# Reshaping a minibinder for a Lactobacillaceae acyltransferase

The starting design is a 72-residue minibinder that pairs one strand with a strand of its target, a Lactobacillaceae acyltransferase, and rests a helix against a target helix.

Target sequence: MNVAFGLLSSYQNQGALADNVLIGLGTNGPFSMGDLDRLMNQVGKKRHVFWINTHVPTRQWQDQVNSLLDQAQKHYDNLTVINWYRYSKNHPNWFYQDKTHPTPKGSKYYSAYIVKTIVKHAKF

Starting binder: DLADLVEEEMTFEAAGETYTLKVLPNLGKSVGAARFSLGKKPLILVYEADERPLMKDVLKAKTEAVEAKRAQ

In silico complex, binder last:
């Protein structure tokens, strides 16, 4: 999370932070509600955040991260969770043997679902 | 200064046009970032560094979705 805050600050300091932010964090480790609150405060209420949840069934933090994102979506009206977990959980053939890394087929569905969700939610 | 963001370019083709996106290299960091557009609306993507190939597919898919929508 600290690296993410630094990258966002670099965009902000140069006036380059967009009105829409897409976050794909949580696959490699958990974060706290405090970390999420800090990110949302840094981005501000006038920007919209799309956050992709996790499909990492071999990792103990999957449910914690996904539950935290579900809670945060109810608290922040400018946060949309892209529910990759629910979309993908019944498709084991979209993943390699580690059950986490998408195959080329899985990557196609991952990418399409993210773009579809963003397009549907934002006025594009 | 944009030079402080040291971005690398990624190109892809859709509907006979070449698109260029600017991606921040993750140079040994755990998290990367990229700038891209969906239609006319810019976005900042923040991602796990080891998922960078997957995020390139997201950037590629956004162009195809925008063009399919406009063709209808």
């Amino acid at each position: 999370m600290n690296v993410a805050f630094g990258l966002l600050s670099s965009y902000q300091n140069q006036g380059a932070l967009a009105d829409n932010v897409l976050i794909g964090l949580g696959t490699n480790g958990p974060f706290s509600m405090g970390d999420l609150d800090r990110l949302m405060n840094q981005v501000g209420k006038k920007r919209h955040v799309f956050w992709i949840n996790t499909h990492v069934p071999t990792r103990q933090w999957q449910d914690q991260v996904n539950s935290l994102l579900d809670q945060a979506q109810k608290h922040y009206d400018n946060l949309t969770v892209i529910n990759w977990y629910r979309y993908s959980k019944n498709h084991p053939n979209w993943f390699y043997q580690d059950k986490t890394h998408p195959t080329p087929k899985g990557s196609k569905y991952y990418s399409a679902y993210i773009v579809k969700t963003i397009v549907k939610h934002a006025k594009f | 200064d944009l030079a402080d963001l040291v971005e690398e370019e990624m190109t892809f083709e859709a509907a006979g046009e070449t698109y260029t996106l600017k991606v921040l290299p993750n140079l040994g960091k755990s998290v990367g970032a990229a700038r891209f557009s969906l239609g006319k609306k810019p976005l900042i993507l923040v991602y796990e560094a080891d998922e960078r190939p997957l995020m390139k597919d997201v950037l590629k898919a956004k162009t195809e979705a925008v063009e399919a929508k406009r063709a209808q």

Binder Ile44 and Val46 form backbone hydrogen bonds along target Asn20, Leu22 and Gly24, while the binder helix covers target Tyr110 and Ser111. All structures and outcomes here are computed predictions, untested by experiment. Each candidate is compared with the parent sequence, the best design so far.

## K69I

What happens when this helix lysine becomes isoleucine?

The modelled interface improves greatly, and K69I is carried forward. Binder Lys69 hydrogen-bonds to the backbone of target Phe124, whereas Ile69 has no lasting contact. The benefit may be indirect: binder Ala34 gains a backbone hydrogen bond to target Tyr11, and binder Leu43 and Ile44 reach target Val21.

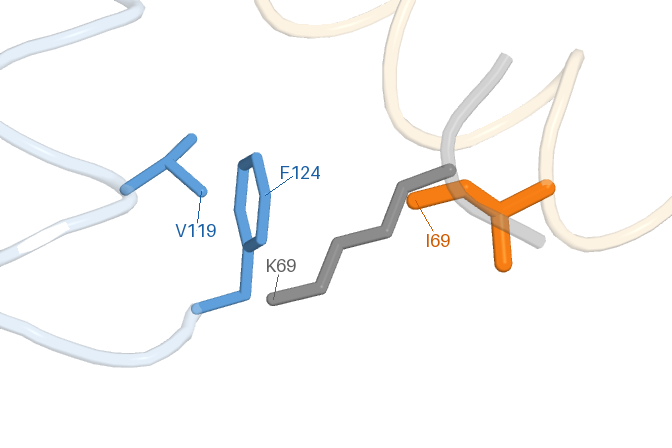
K69I is shown with the old side chain gray, the new one orange, and target Val119 and Phe124 blue. Dashes in these pictures mark polar contacts in a single prediction; the text follows the consensus of the predictions, so the two can differ.

## Y47H

Can histidine replace tyrosine in the pairing strand?

Predicted binding is sharply reduced. Both rings only graze target Gly24 and Leu25, so direct contacts do not explain the drop.

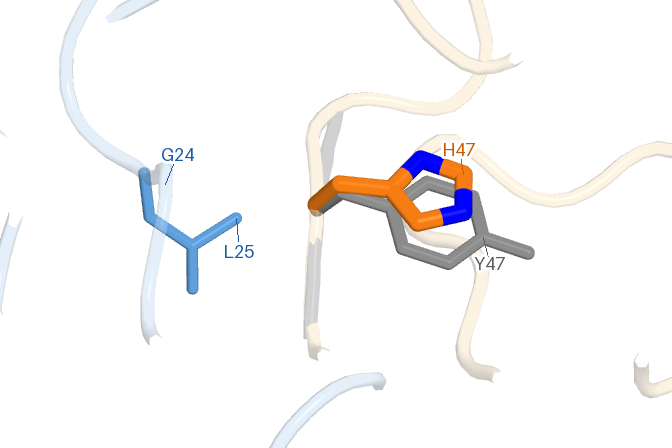
Y47H appears beside target Gly24 and Leu25.

## Y47F

How does phenylalanine fare there?

This candidate is predicted to bind worse. Contact with target Gly24 and Leu25 stays marginal. Both replacements lack tyrosine's hydroxyl, and phenylalanine's smaller penalty suggests that the ring matters too.

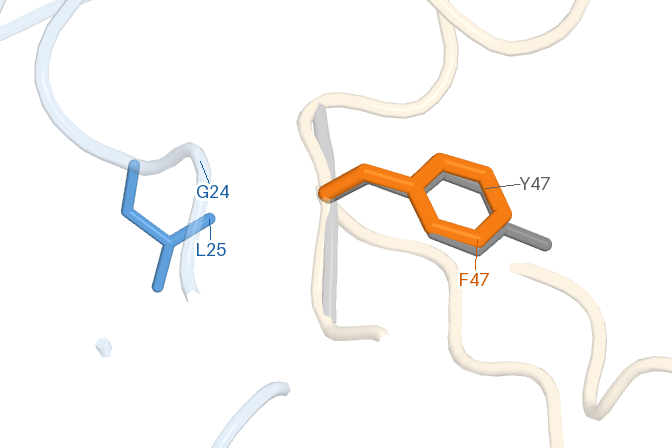
Y47F appears beside target Gly24 and Leu25.

## E48D

What follows from shortening this strand glutamate?

The modelled interface deteriorates badly. Binder Glu48 hydrogen-bonds to the backbone of target Gly26, Thr27 and Asn28. Asp48 still touches target Leu25 and Asn28 but loses those bonds, probably because its carboxylate cannot reach far enough.

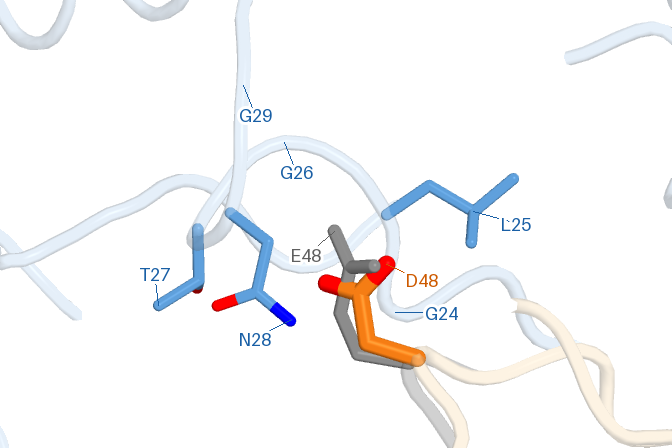
E48D faces the target segment from Gly24 to Gly29.

## A61E

Does glutamate suit this helix position?

The edit is predicted to be very damaging. Binder Ala61 rests against target Ser111, and Glu61 extends to target Ala112 and Val115. Placing a charge against these nonpolar residues may cost more than the added contact returns.

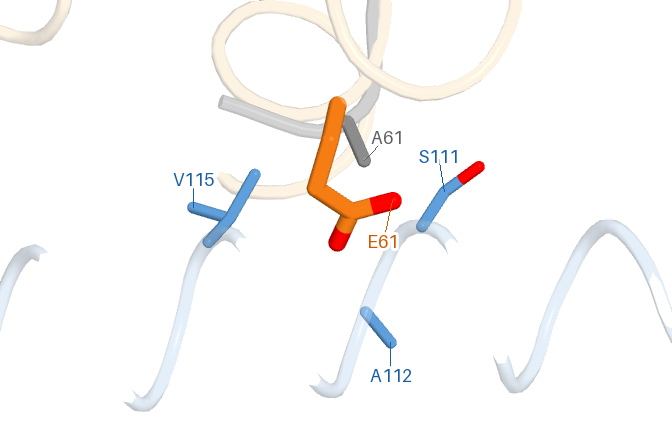
A61E is shown with target Ser111, Ala112 and Val115.

## V31T

What if this strand valine becomes threonine?

The candidate is predicted to bind much worse. Binder Val31 meets target Val3, Ala4 and Leu25; Thr31 trades target Leu25 for Leu7. Although the shapes are similar, a hydroxyl probably suits this hydrophobic patch poorly.

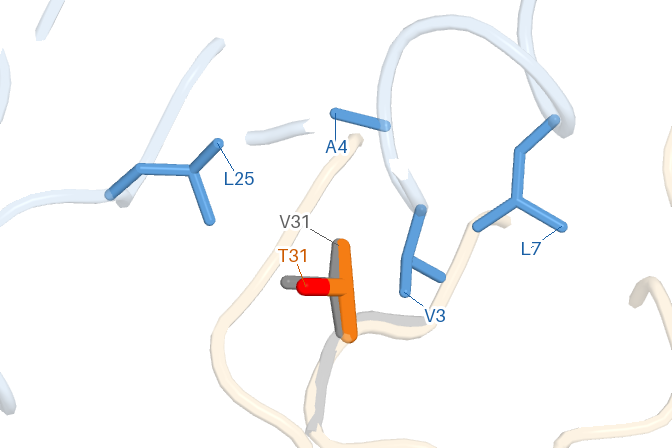
V31T sits among target Val3, Ala4, Leu7 and Leu25.

## I69L

Is leucine interchangeable with isoleucine in the binder helix?

Predicted binding is greatly reduced. Neither isomer holds a target contact, leaving the cause unclear, although binder Val58 loses its backbone hydrogen bond to target Ser111.

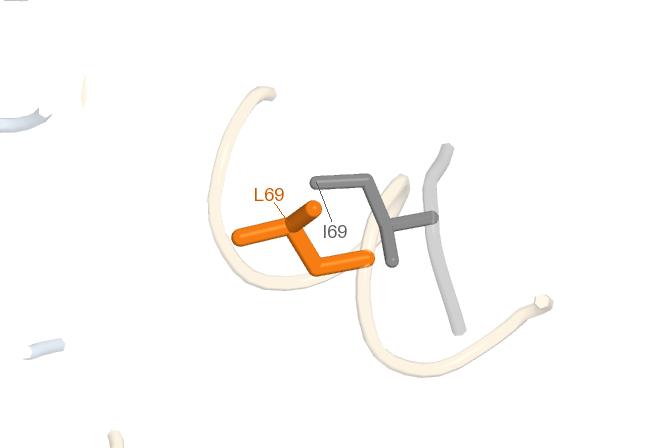
I69L has no target residue near enough to draw.

## D4P

What does proline do in the binder's opening loop?

The modelled interface deteriorates markedly. Binder Asp4 lies against target Gln14, which Pro4 hardly reaches. Losing aspartate may weaken that polar contact, and proline may also constrain the loop.

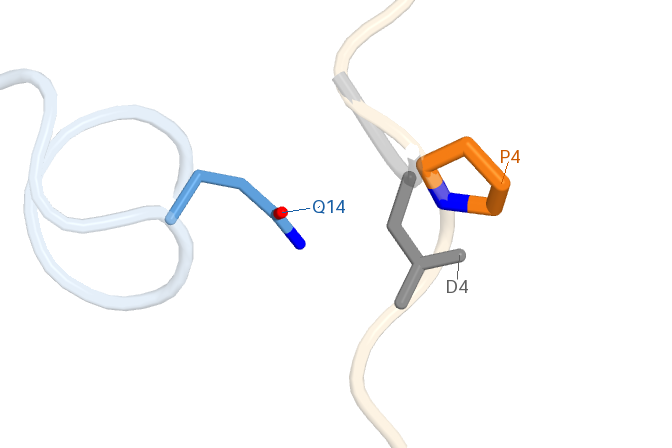
D4P is drawn with target Gln14.

## V31D

How does aspartate compare with the strand valine?

It is predicted to be highly damaging. Binder Asp31 keeps target Val3 but loses Ala4 and Leu25. Together with threonine's result, this suggests that the patch disfavors polar groups, charged or neutral.

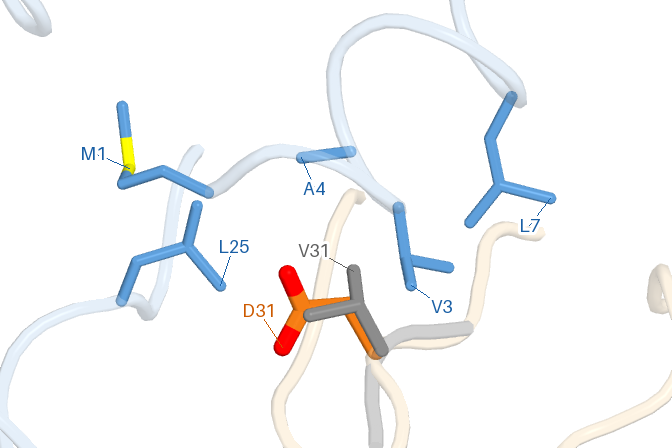
V31D appears with target Val3, Ala4, Leu7 and Leu25.

## G32A

What comes of adding a methyl group to this strand glycine?

Predicted binding is much reduced. Either residue merely brushes target Leu7, which explains little. The binder may need glycine's small size or backbone freedom here.

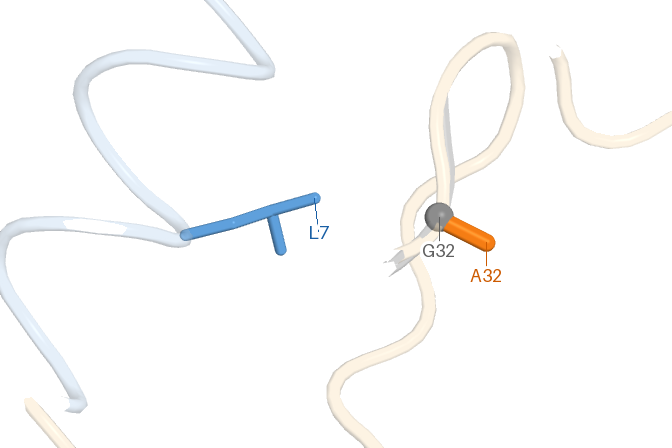
G32A lies near target Leu7.

## D4N

Can a neutral amide stand in for the loop aspartate?

This candidate is predicted to bind worse. Binder Asn4 loses the contact with target Gln14. Both asparagine and proline remove the negative charge, which may help position the loop.

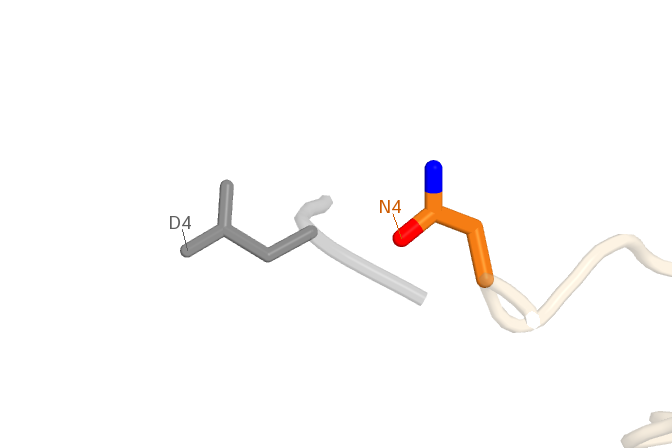
D4N is shown with the old binder overlaid on the new pose and no target residue nearby.

## L24F

What happens when this strand leucine becomes aromatic?

The modelled interface deteriorates. Binder Leu24 touches target Leu7 and Tyr11, whereas Phe24 retains only Leu7. The rigid ring may fit this helix surface less well.

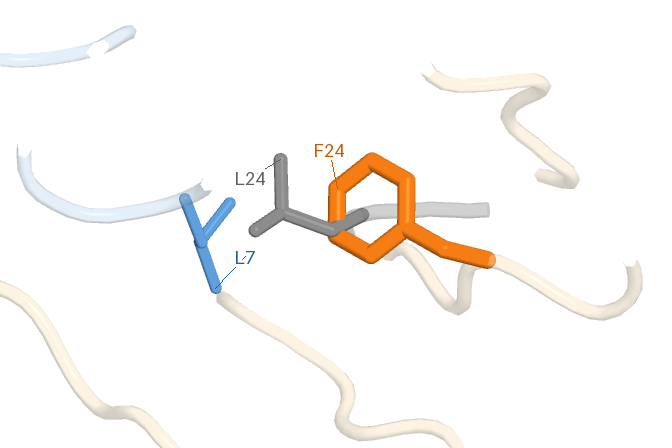
L24F appears by target Leu7, with the old binder overlaid on the new pose.

## I44T

How does threonine serve in the pairing strand?

Predicted binding is reduced. Binder Thr44 preserves the strand pairing and adds a hydrogen bond to the backbone of target Ala18, but loses isoleucine's packing against target Ala18 and Val21. The new bond apparently cannot repay that loss.

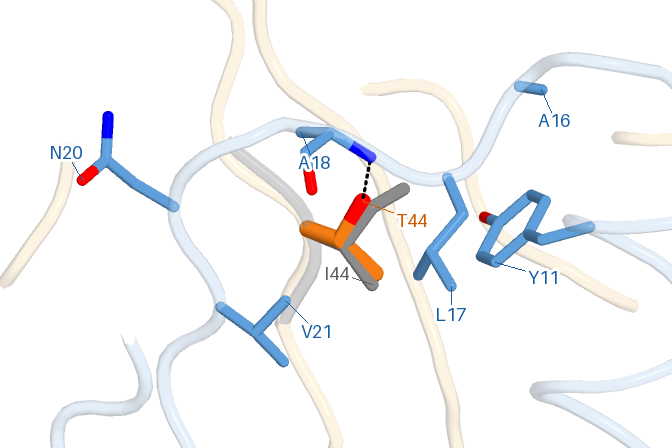
I44T is surrounded by target Tyr11, Leu17, Ala18, Asn20 and Val21.

## L24G

What if binder Leu24 loses its side chain altogether?

The edit is predicted to be severely damaging. Gly24 gives up target Leu7 and scarcely meets target Tyr11. With phenylalanine also disfavored, a medium-sized aliphatic side chain seems to fit best.

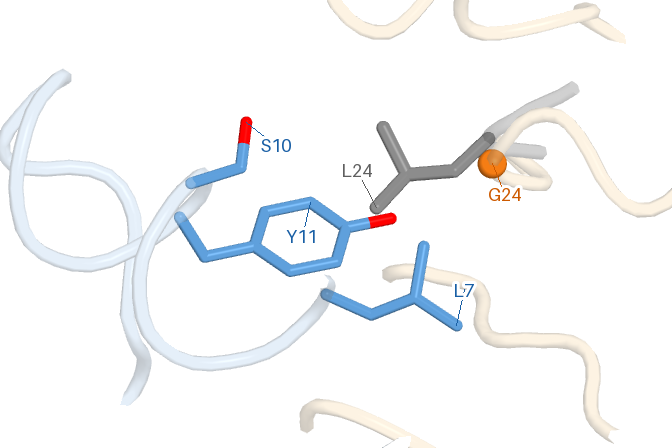
L24G faces target Leu7, Ser10 and Tyr11.

## I44V

Does trimming binder Ile44 by one carbon matter?

The candidate is predicted to bind worse. Val44 keeps the strand pairing and its contacts with target Tyr11, Leu17 and Ala18. Like threonine, it misses target Val21, suggesting that isoleucine's reach counts.

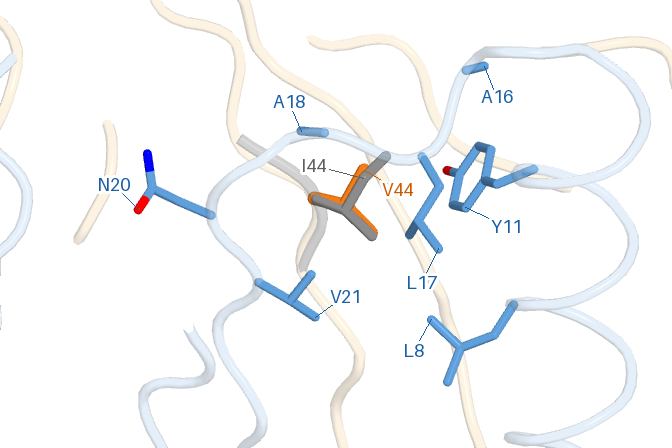
I44V is drawn with target Tyr11, Leu17, Ala18 and Val21.

## P25Y

What results from exchanging this strand proline for tyrosine?

Predicted binding is improved, and P25Y joins K69I in the parent sequence. Binder Pro25 has no stable target contact, and Tyr25 only skims target Leu7. However, binder Leu5 and Val31 now meet that leucine, and binder Asn26 meets target Val3. Removing proline's constraint may let the region resettle.

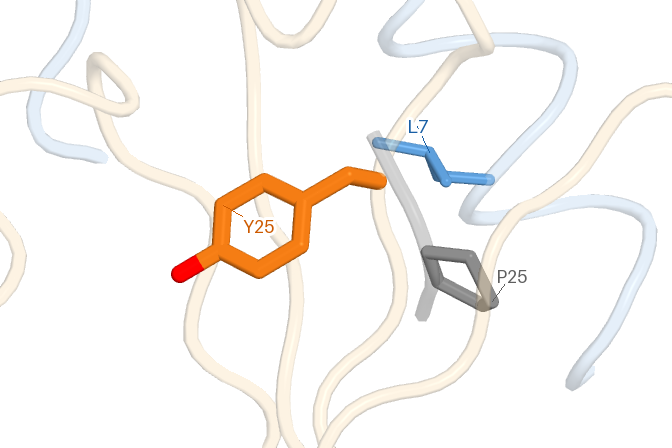
P25Y appears near target Leu7, with the old binder overlaid on the new pose.

## L54E

How does glutamate perform in place of this helix leucine?

The modelled interface deteriorates steeply. Binder Leu54 nestles against target Pro102, Ser107 and Tyr110, and Glu54 keeps none of these contacts. The proline and tyrosine rings probably favor a nonpolar partner.

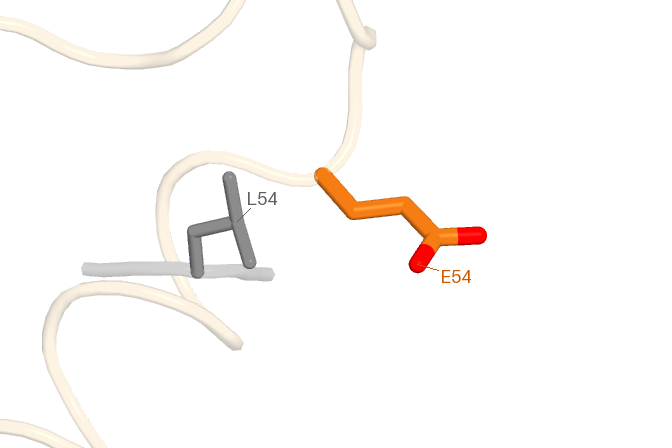
L54E is shown with the old binder overlaid on the new pose and no target residue nearby.

## K62A

What does cutting this helix lysine back to alanine do?

The edit is predicted to be advantageous and is kept. Binder Lys62 leans on target Phe124, while Ala62 only grazes target Val115. Binder Leu38 now contacts that phenylalanine, and binder Val58 gains a backbone hydrogen bond to target Ser111. Removing the long, charged side chain may let its neighbors fit better.

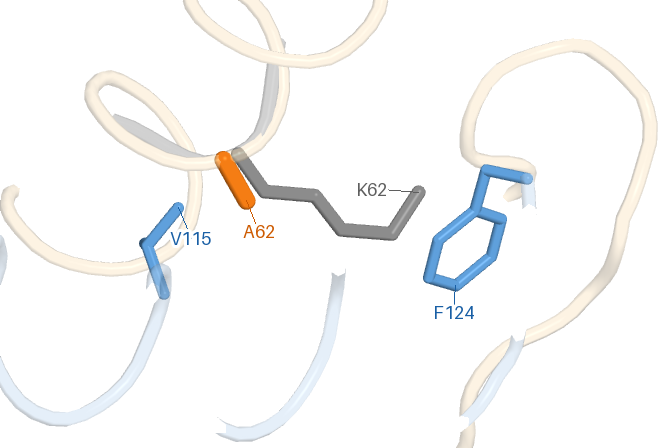
K62A is shown with target Val115 and Phe124.

## K69I/P25Y/K62A

The best design overall carries these three edits. It is predicted to bind far better than the starting design, with a confidently modelled interface.

Final binder: DLADLVEEEMTFEAAGETYTLKVLYNLGKSVGAARFSLGKKPLILVYEADERPLMKDVLKAATEAVEAIRAQ

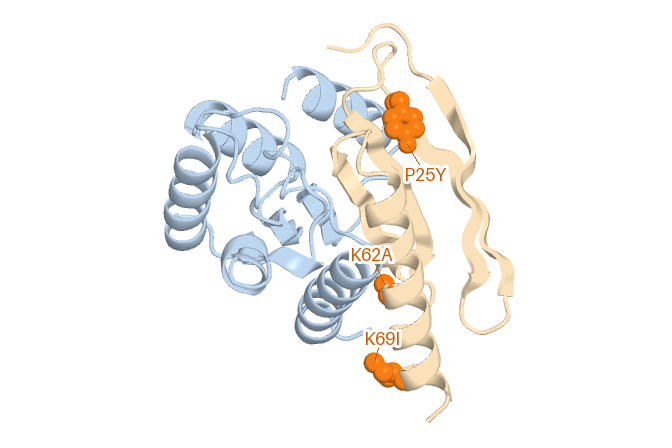
The final complex shows the target in pale blue, the binder in pale orange and the changed side chains as orange spheres.

## What this target wants

The predictions favor a binder strand paired with target Asn20 to Gly24 through binder Ile44 and Val46. Reach matters along this strand: isoleucine at 44 extends to target Val21, and glutamate at 48 bonds to the backbone of target Gly26 to Asn28.

On either side, the models prefer aliphatic residues: binder Leu24 and Val31 against the target helix bearing Val3 and Tyr11, and binder Leu54 against target Pro102 and Tyr110. Small residues suit binder positions 32, 61 and 62. Binder Tyr25, Tyr47 and Ile69 are favored despite little direct contact.

The predictions argue against polar replacements at binder positions 31 and 44, glutamate at 54 or 61, shorter side chains at 44 or 48, glycine or phenylalanine at 24, and proline or asparagine at 4.